Designing a minibinder against an Actinospica anti-sigma factor

The target is an anti-sigma factor from Actinospica.

Target sequence: MAELIVLADKDYLALARTSAMQVATLLDLPLPEVADLRLAVDEACTSFLVAAPGRRIEPAEVTGAKLRLCYDRYPDRLEVVVRSEAPPMWPAQYEIGWEVLRAAVGQVRADVVDGIGILTLVMPLPN

Starting binder sequence: GRYTEEEIQFYREGYERALAAFDAARGRDPAEREAQLEEIKREVRREHRAFRRENRRRSGLPPPR

Predicted complex (target, then binder):
């Protein structure tokens, strides 16, 4: 139903958060669920922006790396897929963020295909 | 599973406060707002690690990792 592509840079997280709130509002989700989706999309995108230990992240204007968010509505669920180049050790991170994502949206799946990280969030919807 | 419900809630509440502070700063320079949000998020992660260590010490569990 909607797609957003931005540079993979913290400066563009505001657009990702706004897109989440707009999609949730379009679906008439209750305010707590709108907030949950915003938090989940922010954390999901942030997971691709974490620097390796002892290293700095190169600016996305230099690398060209992108975040690609796809929102798809199904009768019983919203699927949000976030794609970007997978950072080192992604998704095998011990950070609490994955547990919070699952608490906020329900289901979270993370995969790596040919160096591309694919994070799928599934939020149940009434049908 | 690797986190207790208290540890998950602690982090979630911190993150929610960070986003609320971001919303409250709506009239400020966008780049500064984002930088402050990222700083608060780093602080939340530090506080969560400290909370987890203390929570496990009180419960007699081994330290994380």
């Amino acid at each position: 139903m909607a797609e957003l592509i931005v540079l993979a840079d913290k400066d563009y997280l505001a657009l990702a958060r706004t897109s989440a709130m707009q999609v949730a509002t379009l679906l008439d989700l209750p305010l707590p669920e709108v907030a949950d989706l915003r938090l989940a999309v922010d954390e999901a995108c942030t997971s691709f922006l974490v620097a390796a230990p002892g290293r700095r992240i190169e600016p996305a204007e230099v690398t060209g790396a992108k975040l690609r968010l796809c929102y798809d509505r199904y009768p019983d669920r919203l699927e949000v897929v976030v794609r970007s180049e997978a950072p080192p050790m992604w998704p095998a991170q011990y950070e609490i963020g994955w547990e919070v994502l699952r608490a906020a949206v329900g289901q979270v799946r993370a995969d790596v295909v040919d160096g591309i990280g694919i994070l799928t969030l599934v939020m149940p919807l009434p049908n | 599973g690797r986190y207790t419900e208290e540890e998950i809630q602690f982090y979630r509440e911190g993150y929610e406060r960070a986003l609320a502070a971001f919303d409250a700063a709506r009239g400020r320079d966008p780049a500064e707002r984002e930088a402050q949000l990222e700083e608060i998020k780093r602080e939340v992660r530090r506080e969560h690690r400290a909370f987890r260590r203390e929570n496990r010490r009180r419960s007699g569990l081994p330290p994380p990792r």

Every structure and outcome here is computed by a predictive model, and none is confirmed by experiment.

1. For the D23N mutant, the predicted strength of binding shrinks sharply. In the starting design, which serves as the first baseline, D23 sits on binder helix 1 and forms a salt bridge with target R38. Asparagine has nearly the same shape but no charge, and the mutant cannot be placed reliably on the target. The negative charge therefore seems to be what matters, and D23 stays.

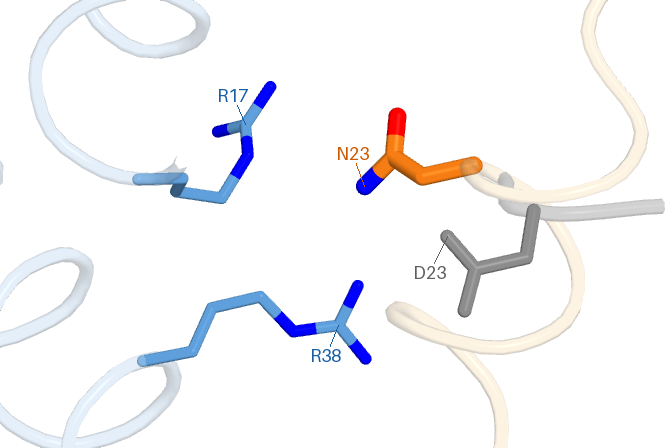
D23N laid onto the baseline pose, with the old side chain in gray, the new one in orange and target R17 and R38 in blue. Throughout, dashed lines are the polar contacts of just the one model drawn; the text follows the consensus of the predictions, so the two can differ.

2. The predicted affinity conferred by F22Y and L37F exceeds that of the baseline. On binder helix 1, F22 rests against target R17, whereas the tyrosine only grazes target A14, R17 and R38. On helix 2 the trend is reversed: L37 hardly reaches target R17, but the phenylalanine lies against it, an arrangement that suits a flat ring and an arginine. This comparison cannot divide the credit, and both mutations enter the baseline.

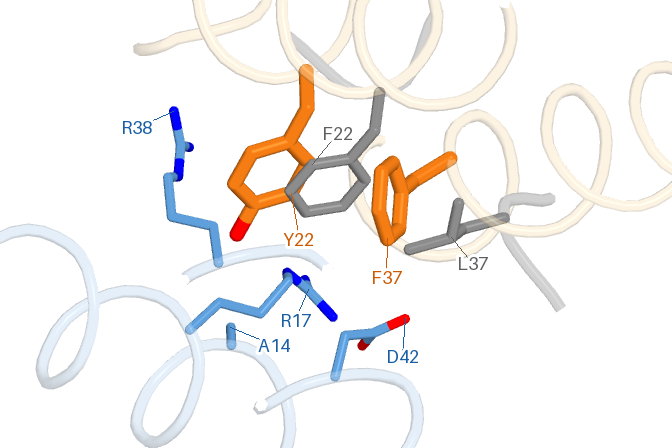
F22Y and L37F, with target A14, R17, R38 and D42.

3. The Y22F mutant is predicted to bind the target less strongly than the baseline. It restores the original helix 1 residue while keeping binder F37, so the only difference is the tyrosine hydroxyl. The phenylalanine settles against target A14, where the tyrosine makes only glancing contacts. The hydroxyl appears useful, perhaps because the surroundings are polar, although these contacts do not show why. Binder Y22 is kept.

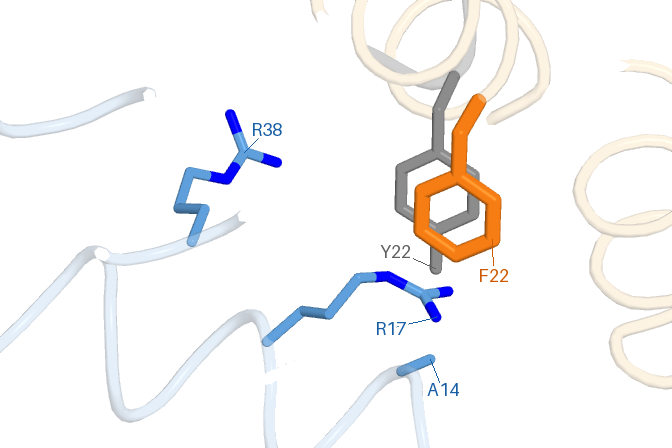
Y22F, with target A14, R17 and R38.

4. For the mutant carrying Y3I, K41L and R49M, the computed strength of binding falls steeply. In the baseline, Y3 in the binder's N-terminal loop lies against target I96 and E99, K41 on helix 2 pairs with target D42, and R49 on the same helix has no lasting contact. No dependable complex emerges for the mutant. Losing the ring or the salt bridge could explain this, but the effects are not separated, and all three mutations are dropped.

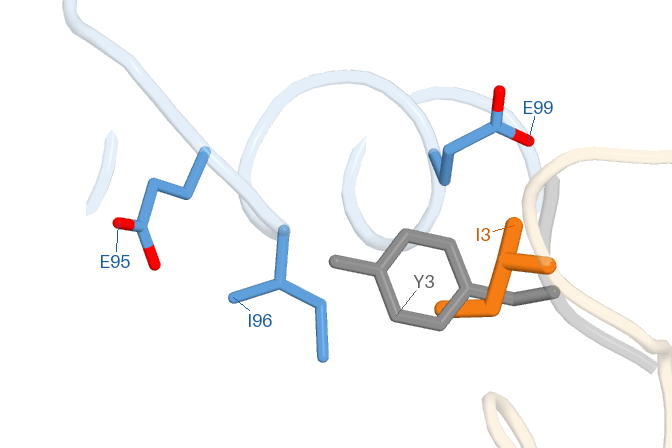
Y3I laid onto the baseline pose, with target E95, I96 and E99.

5. The modelled affinity conferred by G1S, F37L and E38W far exceeds that of the baseline. On binder helix 2, E38 has no steady partner, whereas the tryptophan spreads across target K10, L13, T46, L49 and V50. Binder position 1 skims target E99 before and after, and the return to L37 loosens the contact with target R17. Covering a largely nonpolar patch with a broad ring is a plausible source of the gain, though E38W is not tested alone. All three mutations are carried forward.

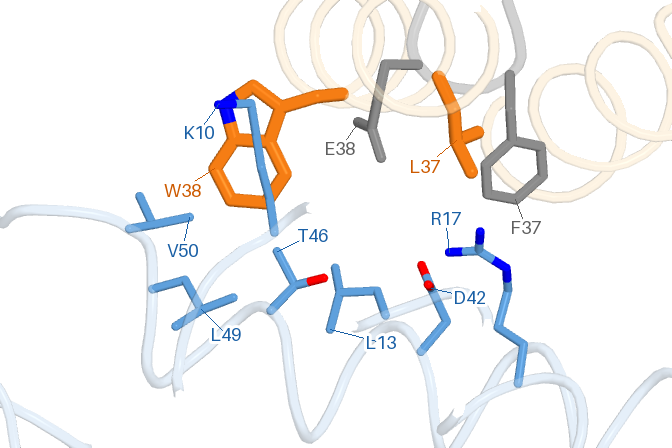
E38W and F37L, with target K10, L13, R17, T46, L49 and V50.

6. The Y22D mutant is expected to bind less strongly than the baseline. In the updated complex, Y22 on binder helix 1 forms a hydrogen bond with target R17. Aspartate might seem a natural partner for arginine, yet it makes only marginal contact, probably because it is too short. A new contact between binder R2 and target E95 does not make up the difference, and the tyrosine remains.

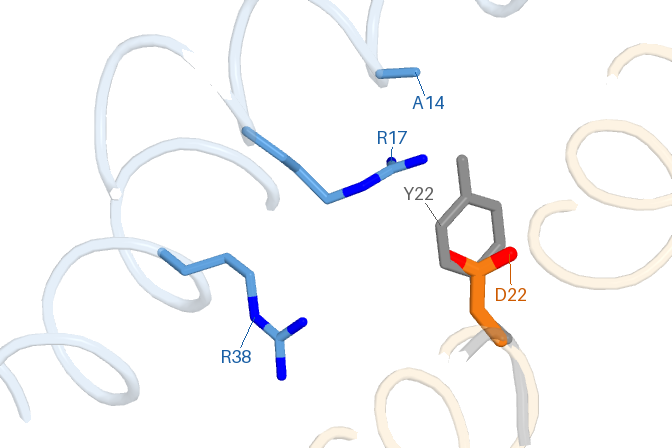
Y22D, with target A14, R17 and R38.

7. For the E34Y mutant, the predicted strength of binding shrinks greatly. E34 on binder helix 2 forms a salt bridge with target R17, and with tyrosine in its place the binder finds no well-defined position on the target. The mutation both removes a complementary charge and adds a bulky ring, and either may contribute. The baseline keeps its glutamate.

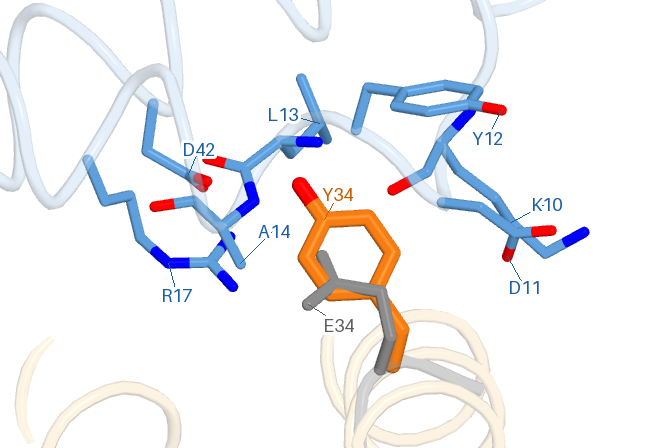
E34Y laid onto the baseline pose, with target K10, D11, L13, A14 and R17.

8. The computed affinity conferred by R2D and Y11M roughly equals that of the baseline. In the binder's loop, R2D gives up a salt bridge with target E95. On helix 1, methionine preserves the packing of Y11 against target I96 and V100 but loses its hydrogen bond to target E43, which now pairs with binder K41. The lost polar contacts seem dispensable, or else are offset by this new pairing. Neither mutation is adopted.

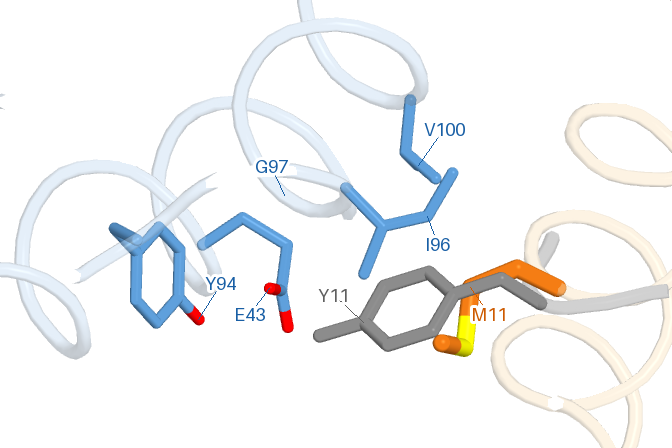
Y11M, with target E43, I96 and V100.

9. The mutant combining I8L, Y15G and E34Q is predicted to bind far less strongly than the baseline. On binder helix 1, I8 normally meets target E99 and V100, while Y15 lies across target L39, D42 and E43 and hydrogen-bonds to both acids. Glycine removes that side chain and tends to destabilize helices, and E34Q neutralizes the helix 2 partner of target R17. The resulting complex is too uncertain to show which change matters most, and the baseline stands.

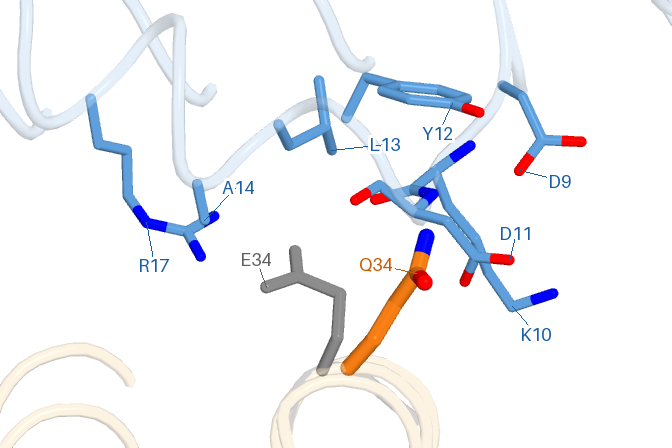
E34Q laid onto the baseline pose, with target K10, D11, L13, A14 and R17.

10. For the mutant with Y11R and L19Q, the modelled strength of binding drops markedly. Both mutations put more polar side chains on binder helix 1. Arginine at 11 still touches target V100 but loses target E43 and I96, and glutamine at 19 keeps target R38 but loses target L39. Between them, binder Y15 gives up its hydrogen bonds to target D42 and the backbone of target E43. This face of the helix probably depends on nonpolar packing, and neither mutation is kept.

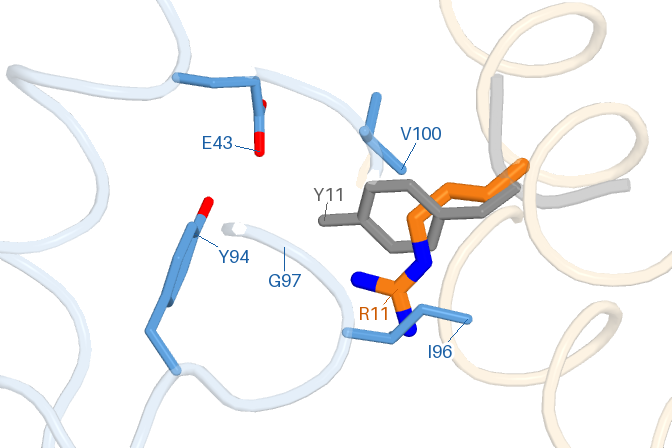
Y11R, with target E43, I96 and V100.

11. The predicted affinity conferred by R2L about matches that of the baseline. The binder's loop arginine forms a salt bridge with target E95, which leucine merely brushes. Together with mutant 8, this suggests that the bridge adds little, as is common for charge pairs near a flexible chain end. The baseline is unchanged.

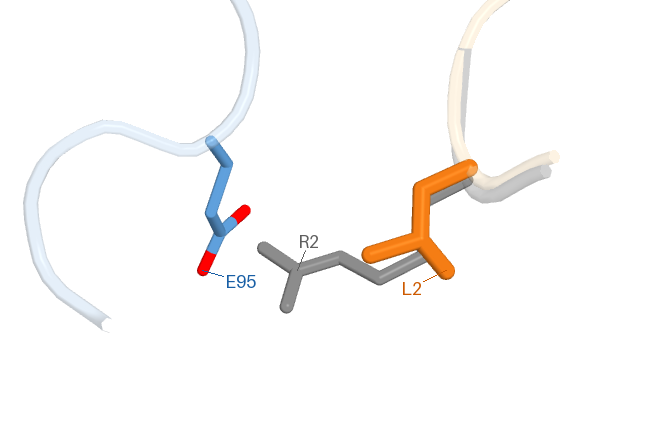
R2L, with target E95.

12. The mutant bearing R12W and Y15R is expected to bind less strongly than the baseline. On binder helix 1, R12 pairs with target D36 and hydrogen-bonds to the backbone of target A103. Tryptophan trades these bonds for wider packing over target D36, L39, V100, A103 and A104. Arginine at 15 replaces the tyrosine's hydrogen bonds with salt bridges to target D42 and E43. The new contacts look reasonable and do not readily explain the decline. Both mutations are set aside.

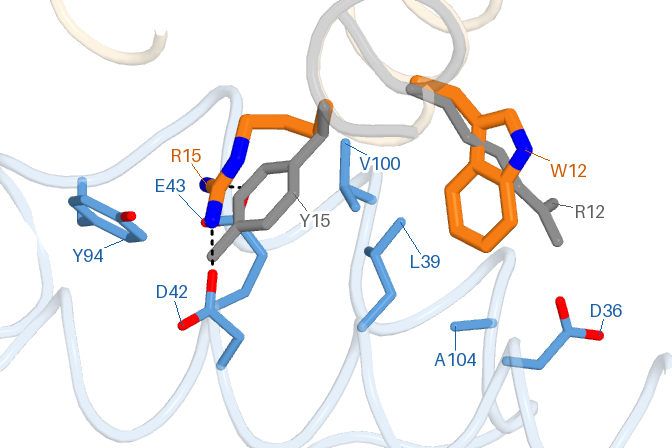
Y15R and R12W, with target D36, L39, D42, E43, V100 and A104.

13. For the Y22R mutant, the computed strength of binding shrinks sharply. The hydrogen bond from binder helix 1 to target R17 gives way to a close approach between two positive side chains. Repulsion would explain why arginine costs more here than phenylalanine or aspartate, neither of which brings a like charge. Binder Y22 stays.

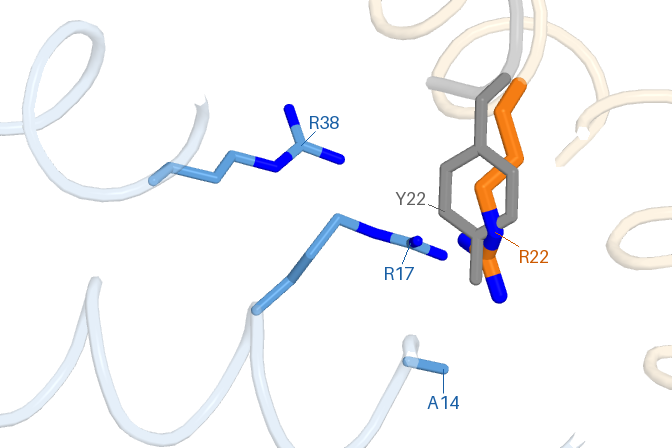
Y22R, with target A14, R17 and R38.

14. The modelled affinity conferred by R2Q, I8V and R45E trails that of the baseline. Glutamine in the binder's loop loses the bridge to target E95, valine on helix 1 still meets target E99 and V100, and glutamate on helix 2 loses light contacts with target T46, V50 and Y94. Binder Y3 also loses its hydrogen bond to the backbone of target I96. Since position 2 tolerates other residues, the smaller side chain at 8 or the reversed charge at 45 is the likelier cause. None is retained.

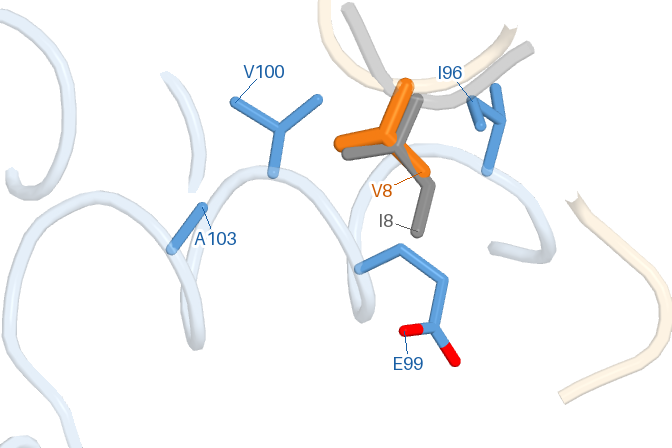
I8V, with target I96, E99, V100 and A103.

15. The mutant combining D23E, E34R and K41A is predicted to bind much less strongly than the baseline. Three salt bridges across the two binder helices are affected: the partner of target R38 is lengthened, that of target R17 is reversed in charge, and that of target D42 is cut back to a methyl group. No trustworthy binding arrangement results. Disrupted charge pairing is a reasonable explanation, although no single mutation can be blamed, and the baseline stands.

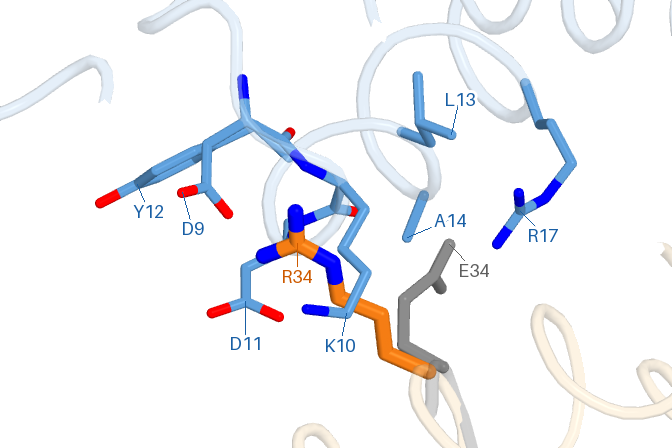
E34R laid onto the baseline pose, with target K10, D11, L13, A14 and R17.

16. For the E34S mutant, the expected strength of binding shrinks. Serine on binder helix 2 cannot form the salt bridge with target R17 and only grazes target D11. The loss is milder than with E34Y, which suggests that removing the charge has a cost and that a bulky replacement adds to it. Binder E34 is kept.

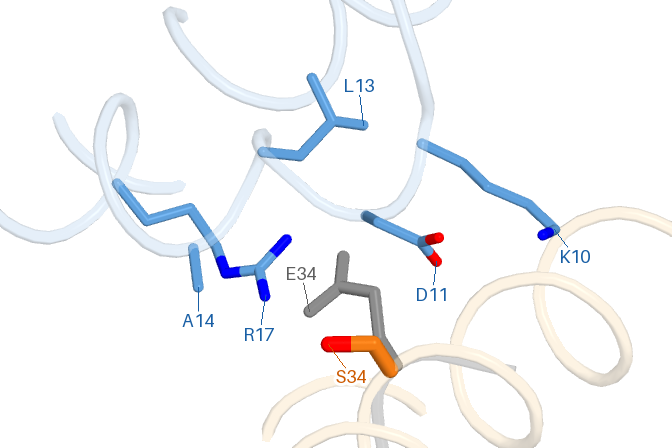
E34S, with target D11, A14 and R17.

17. The predicted affinity conferred by R12V, L19F and E34D falls far short of that of the baseline. On binder helix 1, valine at 12 loses the bridge to target D36 and the backbone hydrogen bond to target A103. Phenylalanine at 19 reaches beyond target R38 and L39 to target R17 and D42, while binder Y15 stops packing against that aspartate. On helix 2, D34 still pairs with target R17. The missing arginine, crowding by the ring or the shorter acid could each contribute, and none of the mutations is adopted.

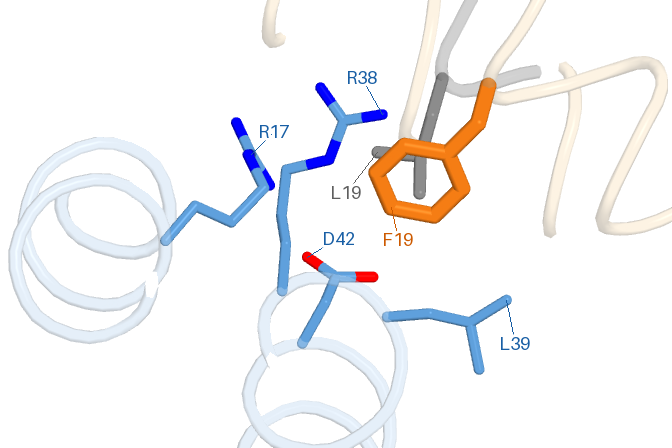
L19F, with target R17, R38, L39 and D42.

18. The Y3F mutant is computed to bind about as strongly as the baseline. In the binder's loop, phenylalanine covers target E95, I96 and E99 as tyrosine does, but cannot hydrogen-bond to the backbone of target I96. Any contribution from this position thus seems to come mainly from the ring. The baseline retains Y3.

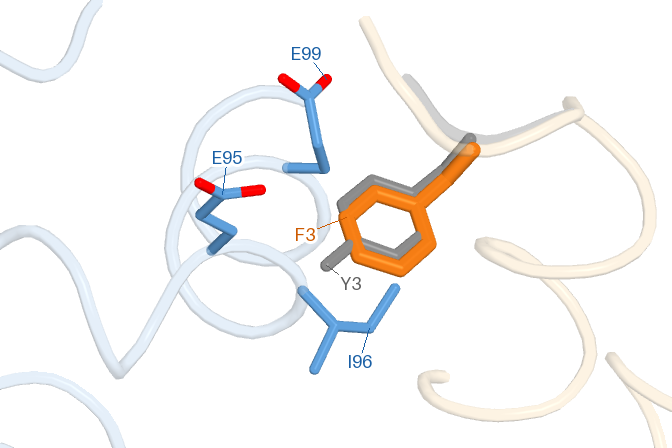
Y3F, with target E95, I96 and E99.

19. For the S59R mutant, the predicted strength of binding grows. Position 59 lies toward the end of binder helix 2, and neither serine nor arginine makes a lasting contact with the target, so the contacts do not explain the gain. Arginine's greater preference for helices or a long-range charge effect may play a part. The mutation is carried forward.

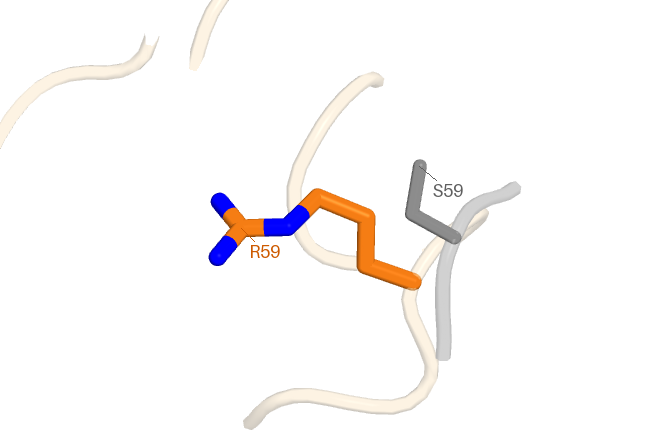
S59R, with no target residue close enough to be drawn.

The best design overall is mutant 19, which differs from the start by G1S, F22Y, E38W and S59R. It has a confidently modelled interface and is predicted to bind far more strongly than the starting design.

Final binder sequence: SRYTEEEIQFYREGYERALAAYDAARGRDPAEREAQLWEIKREVRREHRAFRRENRRRRGLPPPR

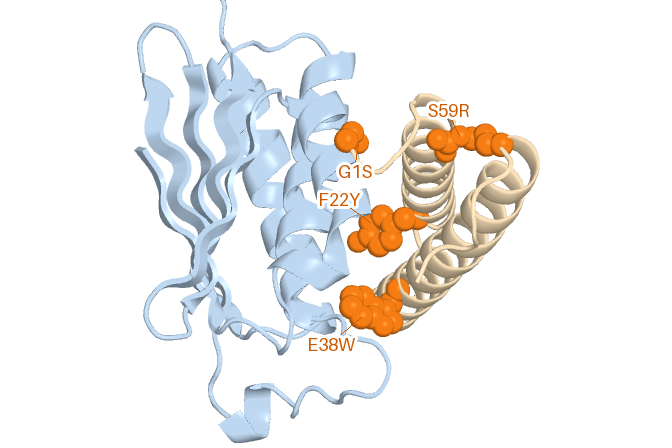
The final complex, with the target in pale blue, the binder in pale orange and the side chains from G1S, F22Y, E38W and S59R as orange spheres.

Against this target, the predictions favor a binder that meets target R38 and R17 with acidic side chains, at binder positions 23 and 34 respectively, and places a tyrosine at 22 within hydrogen-bonding reach of target R17. Single mutations support all three choices. Combined mutations give less direct support for binder R12 and K41 as positive partners of target D36 and D42.

Around these charge pairs, the predictions favor aromatic and nonpolar packing, again largely on the evidence of combined mutations. Binder W38 covers the patch around target L13, L49 and V50, binder Y15 and L19 lie over target L39 and its neighbors, and binder Y3, I8 and Y11 cover the region of target I96 and V100. Phenylalanine is tolerated at 3, as is methionine at 11 alongside R2D. Position 2 accepts varied side chains, and arginine is preferred to serine at 59 without any steady contact.

The changes to avoid, by these predictions, are removing the negative charge at binder position 23 or 34 and putting a positive charge at 22 beside target R17. Combinations that make positions 11 and 19 more polar, or that replace binder R12, Y15 or K41, are also disfavored, even where the new side chains touch more of the target.